# Nanobody substitutions against a Brevundimonas alpha/beta hydrolase

Target, an alpha/beta hydrolase from Brevundimonas: MSETFIQSTPHGDVTLEFDDDEQVIVWSPAGVKVGELTHREVDEDEPMVRLITHIFLEGEGGRYQGAGVMKRALVELQAYGYRMLCRPDDGISRDDGSHLTQDAPRFFARMESRGLVGRFG

Starting nanobody, numbered sequentially along the chain: QVQLQESGGGLVQAGGSLRLSCAASGSISGVGARGWYRQAPGKQRELVAAILGLGKTYYANSVKGRFTISRDNAANTVYLQMNSLKPEDTAVYYCNVRRYLTVYSPEDYWGQGTQVTVSS

Computed backbone of the complex, before any changes:
């Protein structure tokens, strides 16, 4: 079962799709995947505490960046009962085809200052 | 303001079953993680089962395969089906609703608790 939210951007409305597979998928107005946020549990005794493993919004040349899309994803995940953490470094950006926004360190710093993400470790 | 009311506790022999209910009222509608915790005398409250806002479920290792959490969003109610009960399941069971405004500051709401006693 999935839930969706619409987020307006200067380049059209994107759809954030939340499901119980530990991911949020971002769809362009034309229905093309343009980004995602994935997360996993880090302690079987605290399943609501999640480590962000992959985050990007690079599809269609990154045109949907800077419009609060991933902020919205974090807000909704926390409303669903997840406590979202990230690693101090960005192992997220270096590996499995993942691409962070160009402002990834700045994005996490802003989200941390708002209490929307915490540090893992 | 959210209010939670547990029901369905009681005395049961080992091997038996109980179904707990947690009805929510007030300003909550379909949000947050819903959970069951339990506390035996002299012990800390521990997570038993949770169902998150997206429907993902979690169970403590001690209850996996025996307990099932489920929800009815139309009735704003969460259930805990407890099968194959053991004396060590004896505790006060609390339901909980949780969501986060910040990662450091959860919004927690707790029920009053319902006693489950499993005799040998």
């Amino acid at each position: 079962m999935s839930e969706t939210f619409i987020q307006s951007t200067p380049h059209g409305d994107v759809t954030l799709e939340f499901d119980d597979d530990e991911q949020v998928i971002v769809w362009s107005p034309a229905g093309v995947k343009v980004g995602e946020l994935t997360h996993r549990e880090v302690d079987e005794d605290e399943p609501m505490v999640r480590l962000i493993t992959h985050i990007f919004l690079e599809g269609e040349g990154g045109r949907y960046q800077g419009a609060g899309v991933m902020k919205r994803a974090l807000v909704e995940l926390q409303a669903y009962g997840y406590r979202m953490l990230c690693r101090p470094d960005d192992g997220i950006s270096r590996d499995d085809g993942s691409h962070l926004t160009q402002d990834a360190p700045r994005f996490f710093a802003r989200m941390e200052s708002r209490g929307l993400v915490g540090r893992f470790g | 303001q959210v209010q939670l009311q547990e029901s369905g506790g009681g005395l049961v022999q080992a091997g038996g079953s109980l179904r707990l209910s947690c009805a929510a009222s007030g300003s909550i509608s379909g949000v947050g993680a819903r959970g069951w915790y339990r506390q035996a005398p002299g012990k800390q409250r521990e997570l038993v089962a949770a169902i998150l806002g997206l429907g993902k479920t979690y169970y403590a290792n001690s209850v996996k395969g025996r307990f099932t959490i489920s929800r009815d969003n139309a009735a704003n109610t969460v259930y805990l089906q407890m099968n194959s009960l053991k004396p060590e399941d004896t505790a006060v069971y609390y339901c909980n609703v949780r969501r986060y405004l910040t990662v450091y500051s959860p919004e927690d709401y707790w029920g009053q608790g319902t006693q489950v006693t499993v005799s040998s």

All structures and binding effects described here are computed, not measured.

## 1. Tyr100Thr

Binder Tyr100, in CDR3, lies against target Gln78, Gly81, Tyr82 and Arg83 and shares a backbone hydrogen bond with Gln78. With Tyr100Thr, predicted binding goes down, and the starting nanobody remains the template, the best design so far. The variant has no reliable pose. A short, branched threonine probably cannot cover the surface that the ring spans.

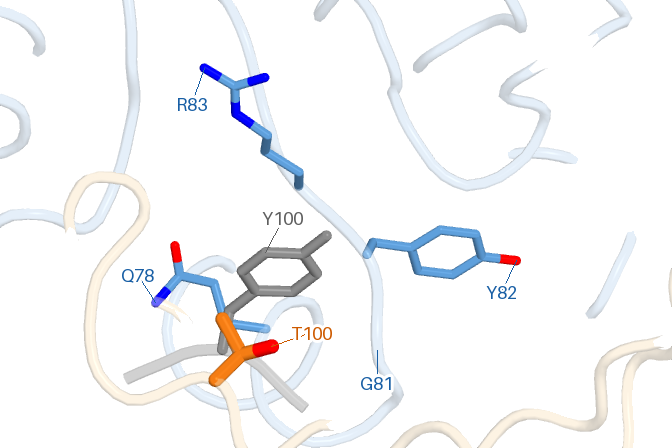
Tyr100Thr with target Gln78, Gly81, Tyr82 and Arg83, showing the old side chain in gray, the new one in orange and target residues in blue. The close-ups each come from a single predicted structure, whose polar contacts are dashed; the discussion ignores those that don't recur across predictions.

## 2. Arg99Asp

Arg99Asp reverses the charge of a CDR3 residue that only grazes target Gln78, Ala79 and Gly81. The predicted call is worse, so the template keeps arginine. No dependable pose emerges, and the faint original contacts do not explain the loss. Added negative charge may be unwelcome on this acidic target.

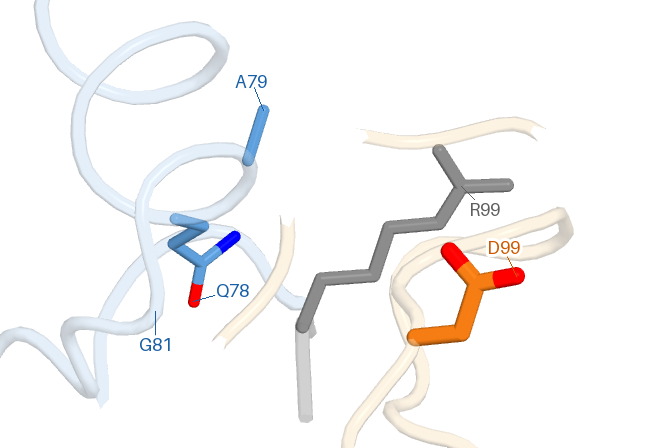
Arg99Asp beside target Gln78, Ala79 and Gly81.

## 3. Leu52Met

Binder Leu52, in CDR2, rests on target Met48 and Tyr82. When Leu52Met is applied, contact with the target is expected to strengthen, and this design becomes the template.

Methionine keeps both partners and adds target Gly81. Elsewhere, binder Leu47 reaches target Met48, and binder Tyr58 gains packing and a hydrogen bond with target Tyr82. The longer, unbranched side chain probably adapts better to this hydrophobic patch and lets its neighbours settle.

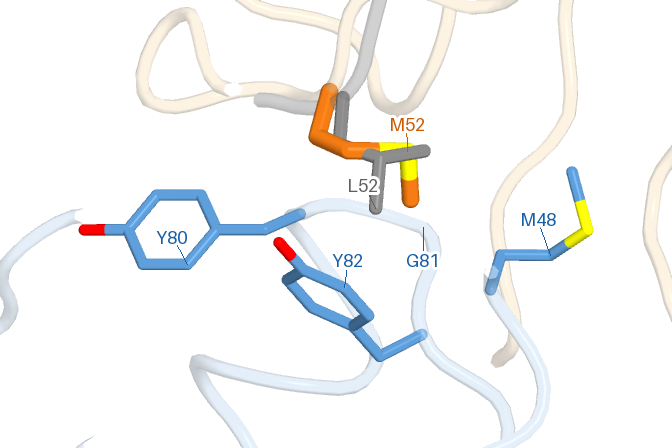
Leu52Met among target Met48, Tyr80, Gly81 and Tyr82.

## 4. Lys56Tyr

In the template, CDR2 residue Lys56 leans on target Asp20. Lys56Tyr is predicted to give a far worse binder and is dropped. The variant cannot be placed with confidence. A rigid, neutral ring may suit the target's acidic loop around Asp20 less well than a flexible, positive side chain does.

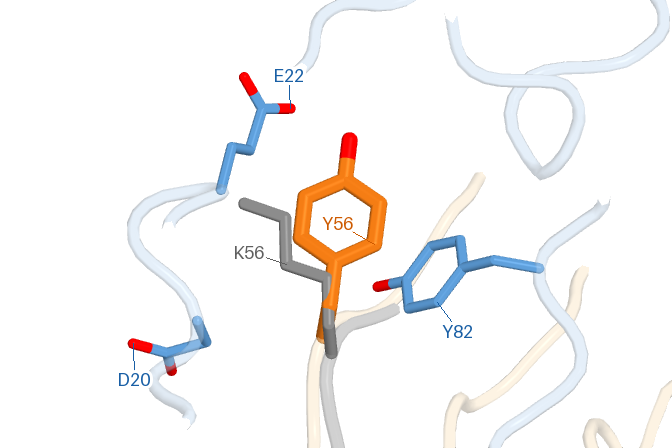
Lys56Tyr laid onto the earlier design's pose, with target Asp20, Glu22 and Tyr82.

## 5. Val103His

CDR3 residue Val103 touches target Arg83 and Val117, while its backbone hydrogen-bonds to Arg83 and Gly115. With Val103His, predicted binding stays about where it was, and the template is unchanged.

Histidine keeps the Gly115 bond, hydrogen-bonds to target Gln78 and Arg83, and extends its packing to Gly115 and Gly118. Binder Lys56 gains a salt bridge to target Asp21, but binder Tyr100 loses its backbone bond to target Gln78, among other shifts. The gains and losses appear to cancel.

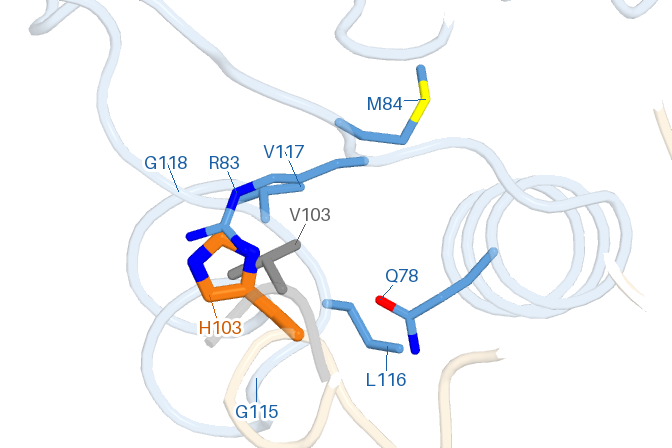
Val103His with target Gln78, Arg83, Met84 and Gly115 through Gly118.

## 6. Gly32Ala, Ala33His and Arg99Tyr

This design combines Gly32Ala and Ala33His in CDR1 with Arg99Tyr in CDR3. The old residues all skim the target between Gln78 and Gly81. The computed call is far worse, and none of the substitutions is kept. There is no trustworthy pose to inspect. Bulkier groups may crowd this stretch, but the loss cannot be assigned to any one of them.

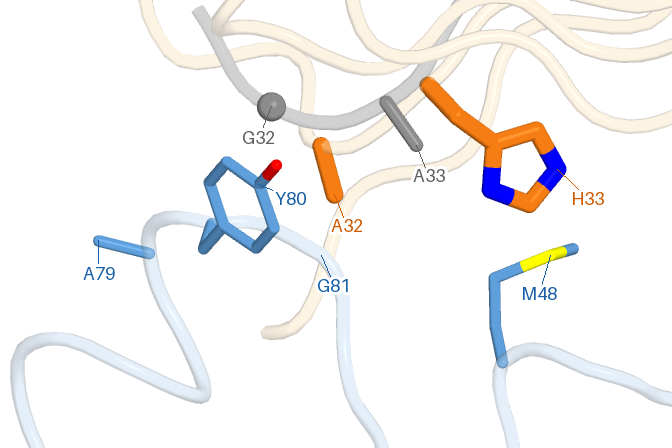
Ala33His and Gly32Ala near target Met48, Ala79, Tyr80 and Gly81.

## 7. Tyr100Trp

Binder Tyr100 still covers target Gln78, Gly81, Tyr82 and Arg83, with a backbone bond to Gln78. When Tyr100Trp is applied, modelled binding strengthens, and the substitution joins the template.

Tryptophan lies against target Gln78, Gly81 and Arg83 and hydrogen-bonds to the Gly81 backbone. Binder Val103 now reaches target Gly118, and binder Tyr104 trades contact with target Gly115 for a hydrogen bond to Glu112. The indole probably helps by pairing a broad face with a well-placed hydrogen-bond donor.

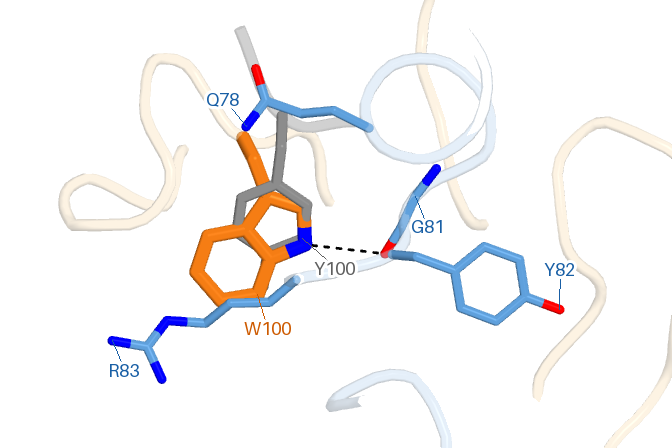
Tyr100Trp against target Gln78, Gly81, Tyr82 and Arg83.

## 8. Gly30Ser, Ala33Tyr and Lys56Arg

Binder Gly30 brushes target Ala79, and binder Ala33 brushes Tyr80 and Gly81. Binder Lys56 forms a salt bridge with target Asp21 and touches Glu22. Together, Gly30Ser, Ala33Tyr and Lys56Arg are predicted to make a worse binder, so the template stands.

Ser30 has no lasting contact, while Tyr33 meets target Met48. Arg56 bonds to the target's Asp20 backbone and pairs with Glu22, but sits near the like charge of Arg50. Binder Tyr58 loses its hold on target Tyr82, and binder Asn61 its bond to target Glu44. Repulsion or these losses could be responsible, though no substitution is isolated.

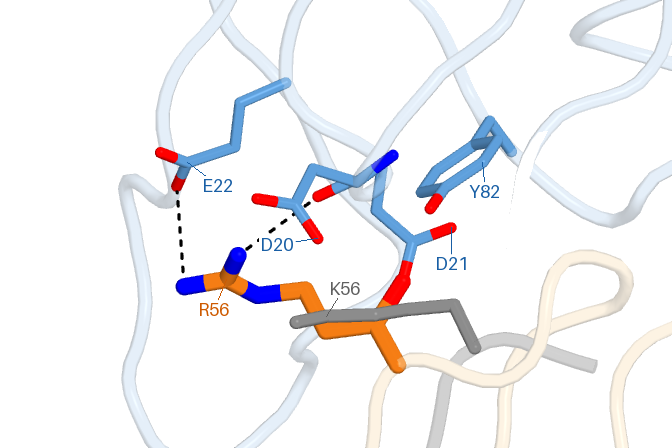
Lys56Arg with target Asp20, Asp21, Glu22 and Tyr82.

## 9. Tyr58Val, Trp100Ser and Thr102Gln

Binder Tyr58 contacts target Pro47 and Tyr82, binder Trp100 covers Gln78, Gly81 and Arg83, and binder Thr102 rests on Gly115. With Tyr58Val, Trp100Ser and Thr102Gln, predicted binding falls sharply, and the design is discarded. No convincing pose is found. Removing two aromatic side chains from the interface is a plausible cause, although the three effects cannot be separated.

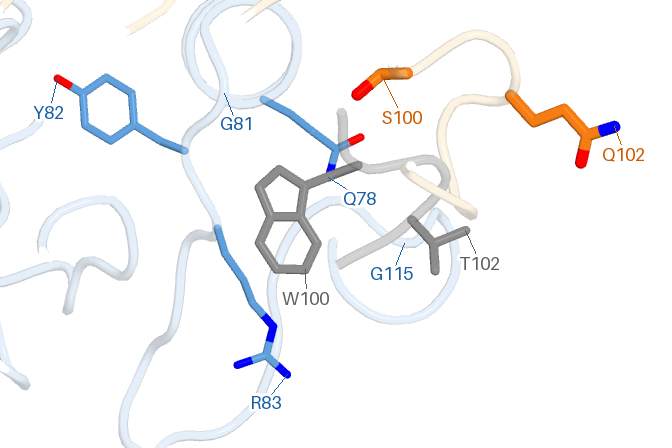
Trp100Ser and Thr102Gln laid onto the earlier design's pose, with target Gln78, Gly81, Tyr82, Arg83 and Gly115.

## 10. Ala33Tyr, Gly55Leu and Tyr58His

Binder Ala33 makes glancing contact with target Tyr80 and Gly81, as binder Gly55 does with Glu22. Binder Tyr58 sits against target Pro47 and Tyr82 and hydrogen-bonds to the latter. For Ala33Tyr, Gly55Leu and Tyr58His, the predicted call is better, and all three enter the template.

Tyr33 rests on target Met48. Leu55 and its binder neighbour Leu54 both reach target Met1 and bond through their backbones to Asp20. His58 touches target Glu44 and Pro47 and hydrogen-bonds to the Glu44 backbone. The wider CDR2 footprint seems to outweigh losses such as the bond from binder Asn61 to target Glu44. Credit belongs to the set, especially as Ala33Tyr also appears in the weaker-ranked design 8.

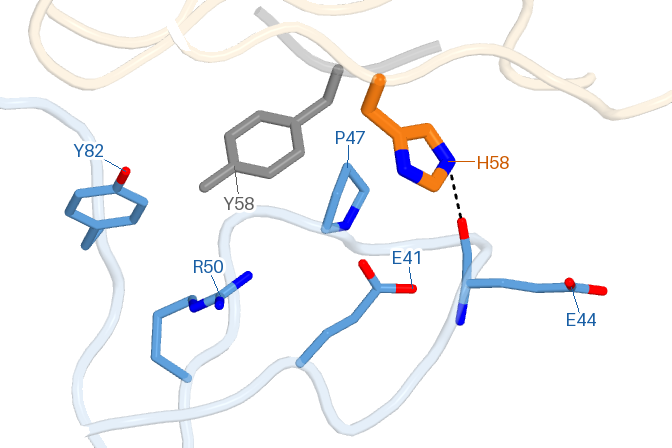
Tyr58His with target Glu41, Glu44, Pro47, Arg50 and Tyr82.

## 11. Tyr33Phe

Binder Tyr33 lies on target Met48. When Tyr33Phe removes its hydroxyl, binding is expected to persist about unchanged, and the template keeps tyrosine. Phenylalanine makes the same contact, although binder His58 loses its packing against target Glu44. The hydroxyl appears dispensable.

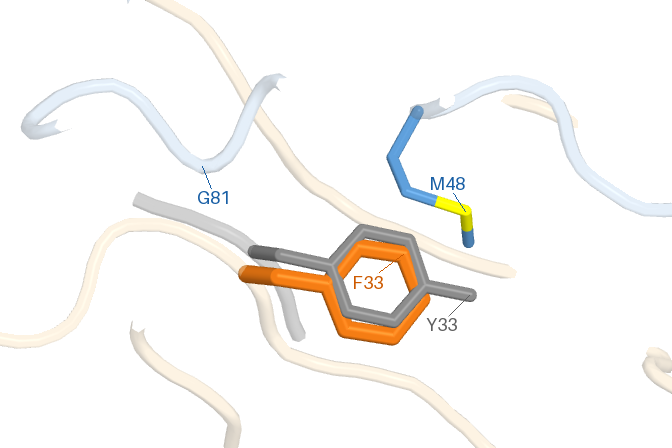
Tyr33Phe beside target Met48 and Gly81.

## 12. Leu101Ile

CDR3 residue Leu101 only just reaches target Gln78. Leu101Ile is predicted to be a roughly neutral change and is not carried forward. Isoleucine makes the same marginal contact, so the position of the branch probably matters little.

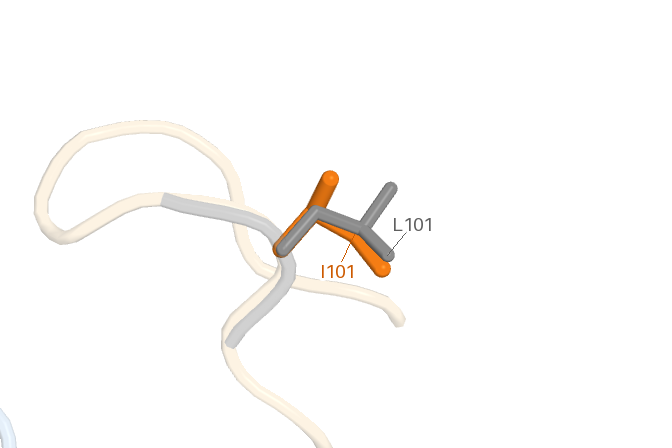
Leu101Ile, with no target residue close enough to be drawn.

## 13. Trp100Thr

Binder Trp100 now spans target Met48, Gln78, Gly81 and Arg83 and bonds to the Gly81 backbone. With Trp100Thr, computed binding goes down, so tryptophan stays.

Threonine touches only target Gln78, and binder Val103 loses target Gly118. New bonds from the backbones of binder Thr100 and Leu101 to Gln78 apparently do not compensate. As in design 1, the likely cost is the missing aromatic surface.

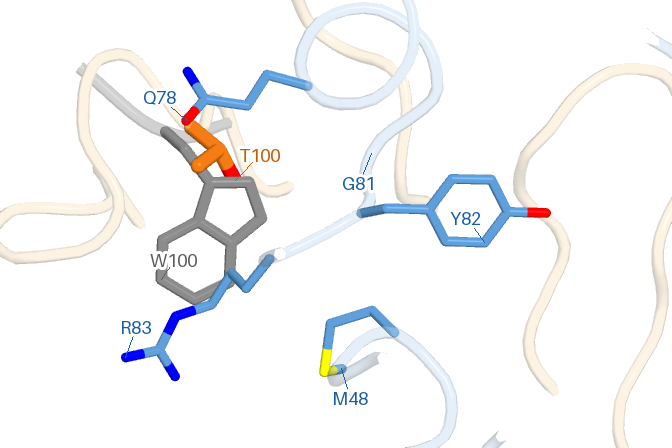
Trp100Thr with target Met48, Gln78, Gly81, Tyr82 and Arg83.

## 14. His58Phe

Binder His58 touches target Glu44 and Pro47 and hydrogen-bonds to the Glu44 backbone. The predicted call on His58Phe is worse, and histidine is retained. Phenylalanine preserves the packing but cannot make the hydrogen bond. Since the earlier tyrosine also bonds to the target, this position seems to need a polar group on its ring.

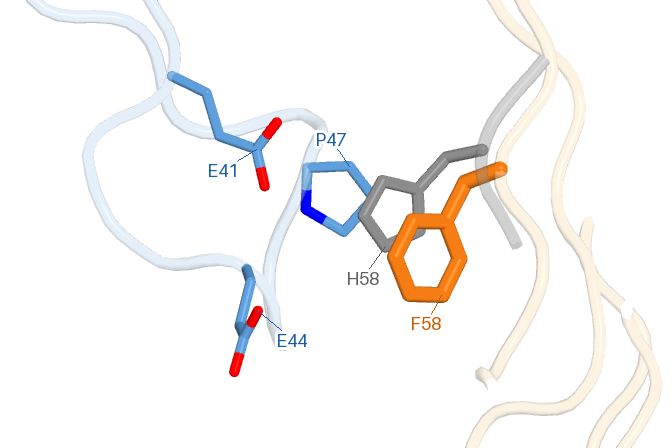
His58Phe near target Glu41, Glu44 and Pro47.

## 15. Val31Leu, Gly32Arg and Val103Ile

Binder Val31 grazes target Ala79, with which binder Gly32 shares a backbone bond. Binder Val103 nestles among target Arg83, Gly115, Val117 and Gly118. When Val31Leu, Gly32Arg and Val103Ile are applied, binding is expected to weaken greatly, and the template stays as it is.

Leu31 remains marginal, while Arg32 gains salt bridges to target Glu3 and Glu76 and contacts with Phe5 and Tyr80. Ile103 keeps its backbone bonds but packs only against target Val117, and binder Tyr104 loses its bond to target Glu112. A poorer CDR3 fit may outweigh the new salt bridges, but the contacts do not clearly explain so large a drop.

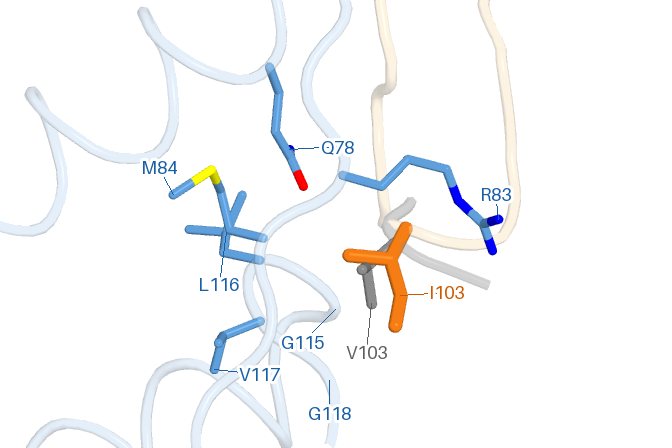
Val103Ile with target Gln78, Arg83, Met84 and Gly115 through Gly118.

## 16. Tyr33Arg

Tyr33Arg replaces the binder ring that rests on target Met48 with a long, charged side chain. The prediction is a much worse binder, and tyrosine remains. The variant has no credible pose. Alanine, tyrosine and phenylalanine are all accommodated here, so the likely problem is placing a charge against the nonpolar methionine.

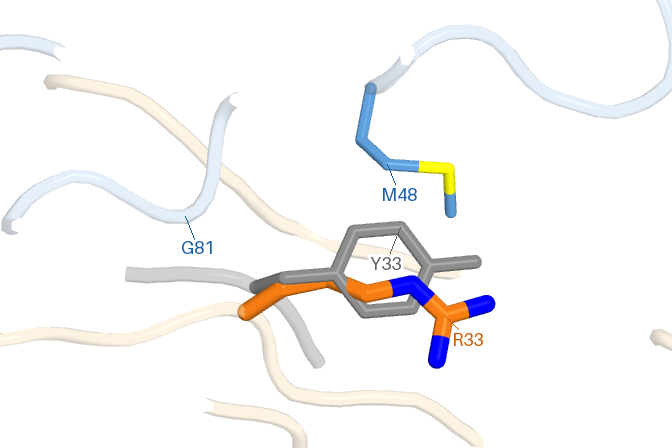
Tyr33Arg beside target Met48 and Gly81.

## 17. Val31Phe

CDR1 residue Val31 makes only faint contact with target Ala79. With Val31Phe, predicted binding goes up, and this design becomes the template. Phenylalanine has no consistent contact with the target, so the contacts do not explain the gain. An indirect effect on the shape of CDR1 is possible.

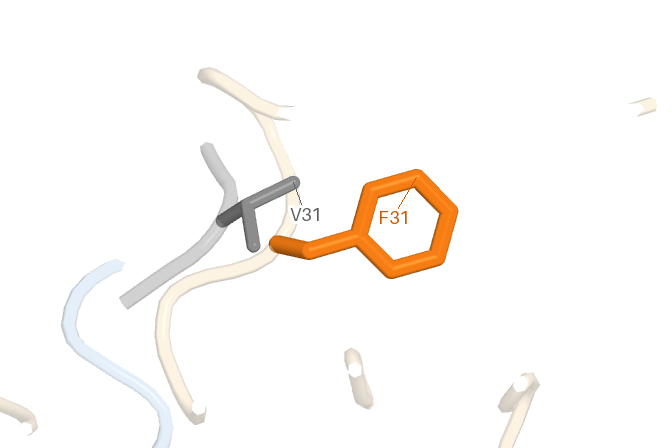
Val31Phe, with no target residue near enough to be drawn.

## 18. Gly32Ala, Leu54Thr and Tyr104Gly

Binder Gly32 skims target Ala79, Tyr80 and Gly81. Binder Leu54 contacts target Met1, Ser2, Glu3, Asp19 and Tyr80 and bonds through its backbone to Asp20. Binder Tyr104 touches target Gly118 and hydrogen-bonds to Glu112 and the Arg119 backbone.

For Gly32Ala, Leu54Thr and Tyr104Gly, the computed call is far worse, and none is adopted. No reliable pose remains. Shrinking two well-connected side chains probably removes support from both CDR2 and CDR3, though Gly32Ala, also present in design 6, may contribute.

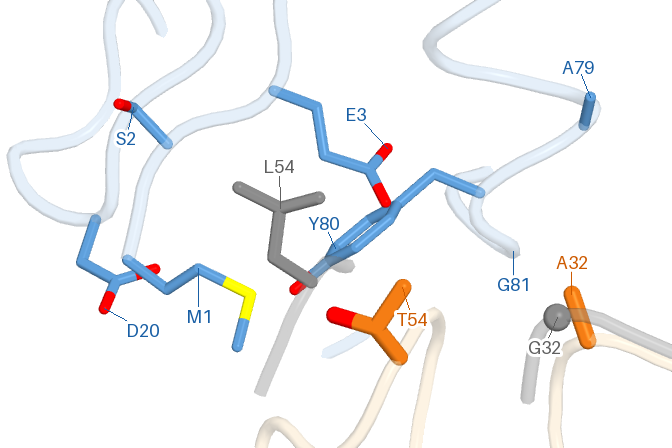
Leu54Thr and Gly32Ala with target Met1, Ser2, Glu3, Asp20, Ala79, Tyr80 and Gly81.

## The resulting design

Design 17 is the best overall, carrying Val31Phe, Ala33Tyr, Leu52Met, Gly55Leu, Tyr58His and Tyr100Trp. It is predicted to bind far better than the starting nanobody, and its interface is modelled with confidence.

Final sequence: QVQLQESGGGLVQAGGSLRLSCAASGSISGFGYRGWYRQAPGKQRELVAAIMGLLKTHYANSVKGRFTISRDNAANTVYLQMNSLKPEDTAVYYCNVRRWLTVYSPEDYWGQGTQVTVSS

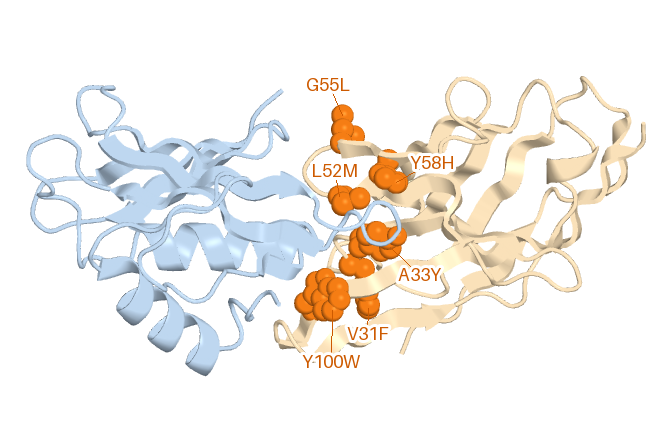
The whole final complex, with the target in pale blue, the binder in pale orange and the side chains that differ from the start as orange spheres.

## What this target wants from a binder

The predictions favor broad, largely nonpolar coverage of target Met48 and the stretch from Gln78 to Arg83. On the binder, this means tryptophan over tyrosine or threonine at position 100, methionine over leucine at 52, and either tyrosine or phenylalanine at 33.

In CDR2, they favor a ring that can hydrogen-bond at position 58, where histidine reaches the target's Glu44 backbone. Binder Leu54 and Leu55 cover the target's N-terminus, although neither is tested alone, and binder Gly53 shares a backbone bond with target Tyr80. Lysine remains the preferred residue at 56, beside the target's acidic loop.

In CDR3, binder Thr102, Val103 and Tyr104 hold the target's C-terminal region through close packing and hydrogen bonds. Histidine is tolerated at 103 and isoleucine at 101. Phenylalanine at CDR1 position 31 is favored without an evident contact.

The predictions argue against threonine at binder position 100, aspartate at 99, arginine at 33, tyrosine at 56 and phenylalanine at 58. Every design that replaces binder Gly32 also fares far worse, even with new salt bridges, but each carries other substitutions, so keeping that glycine is a precaution.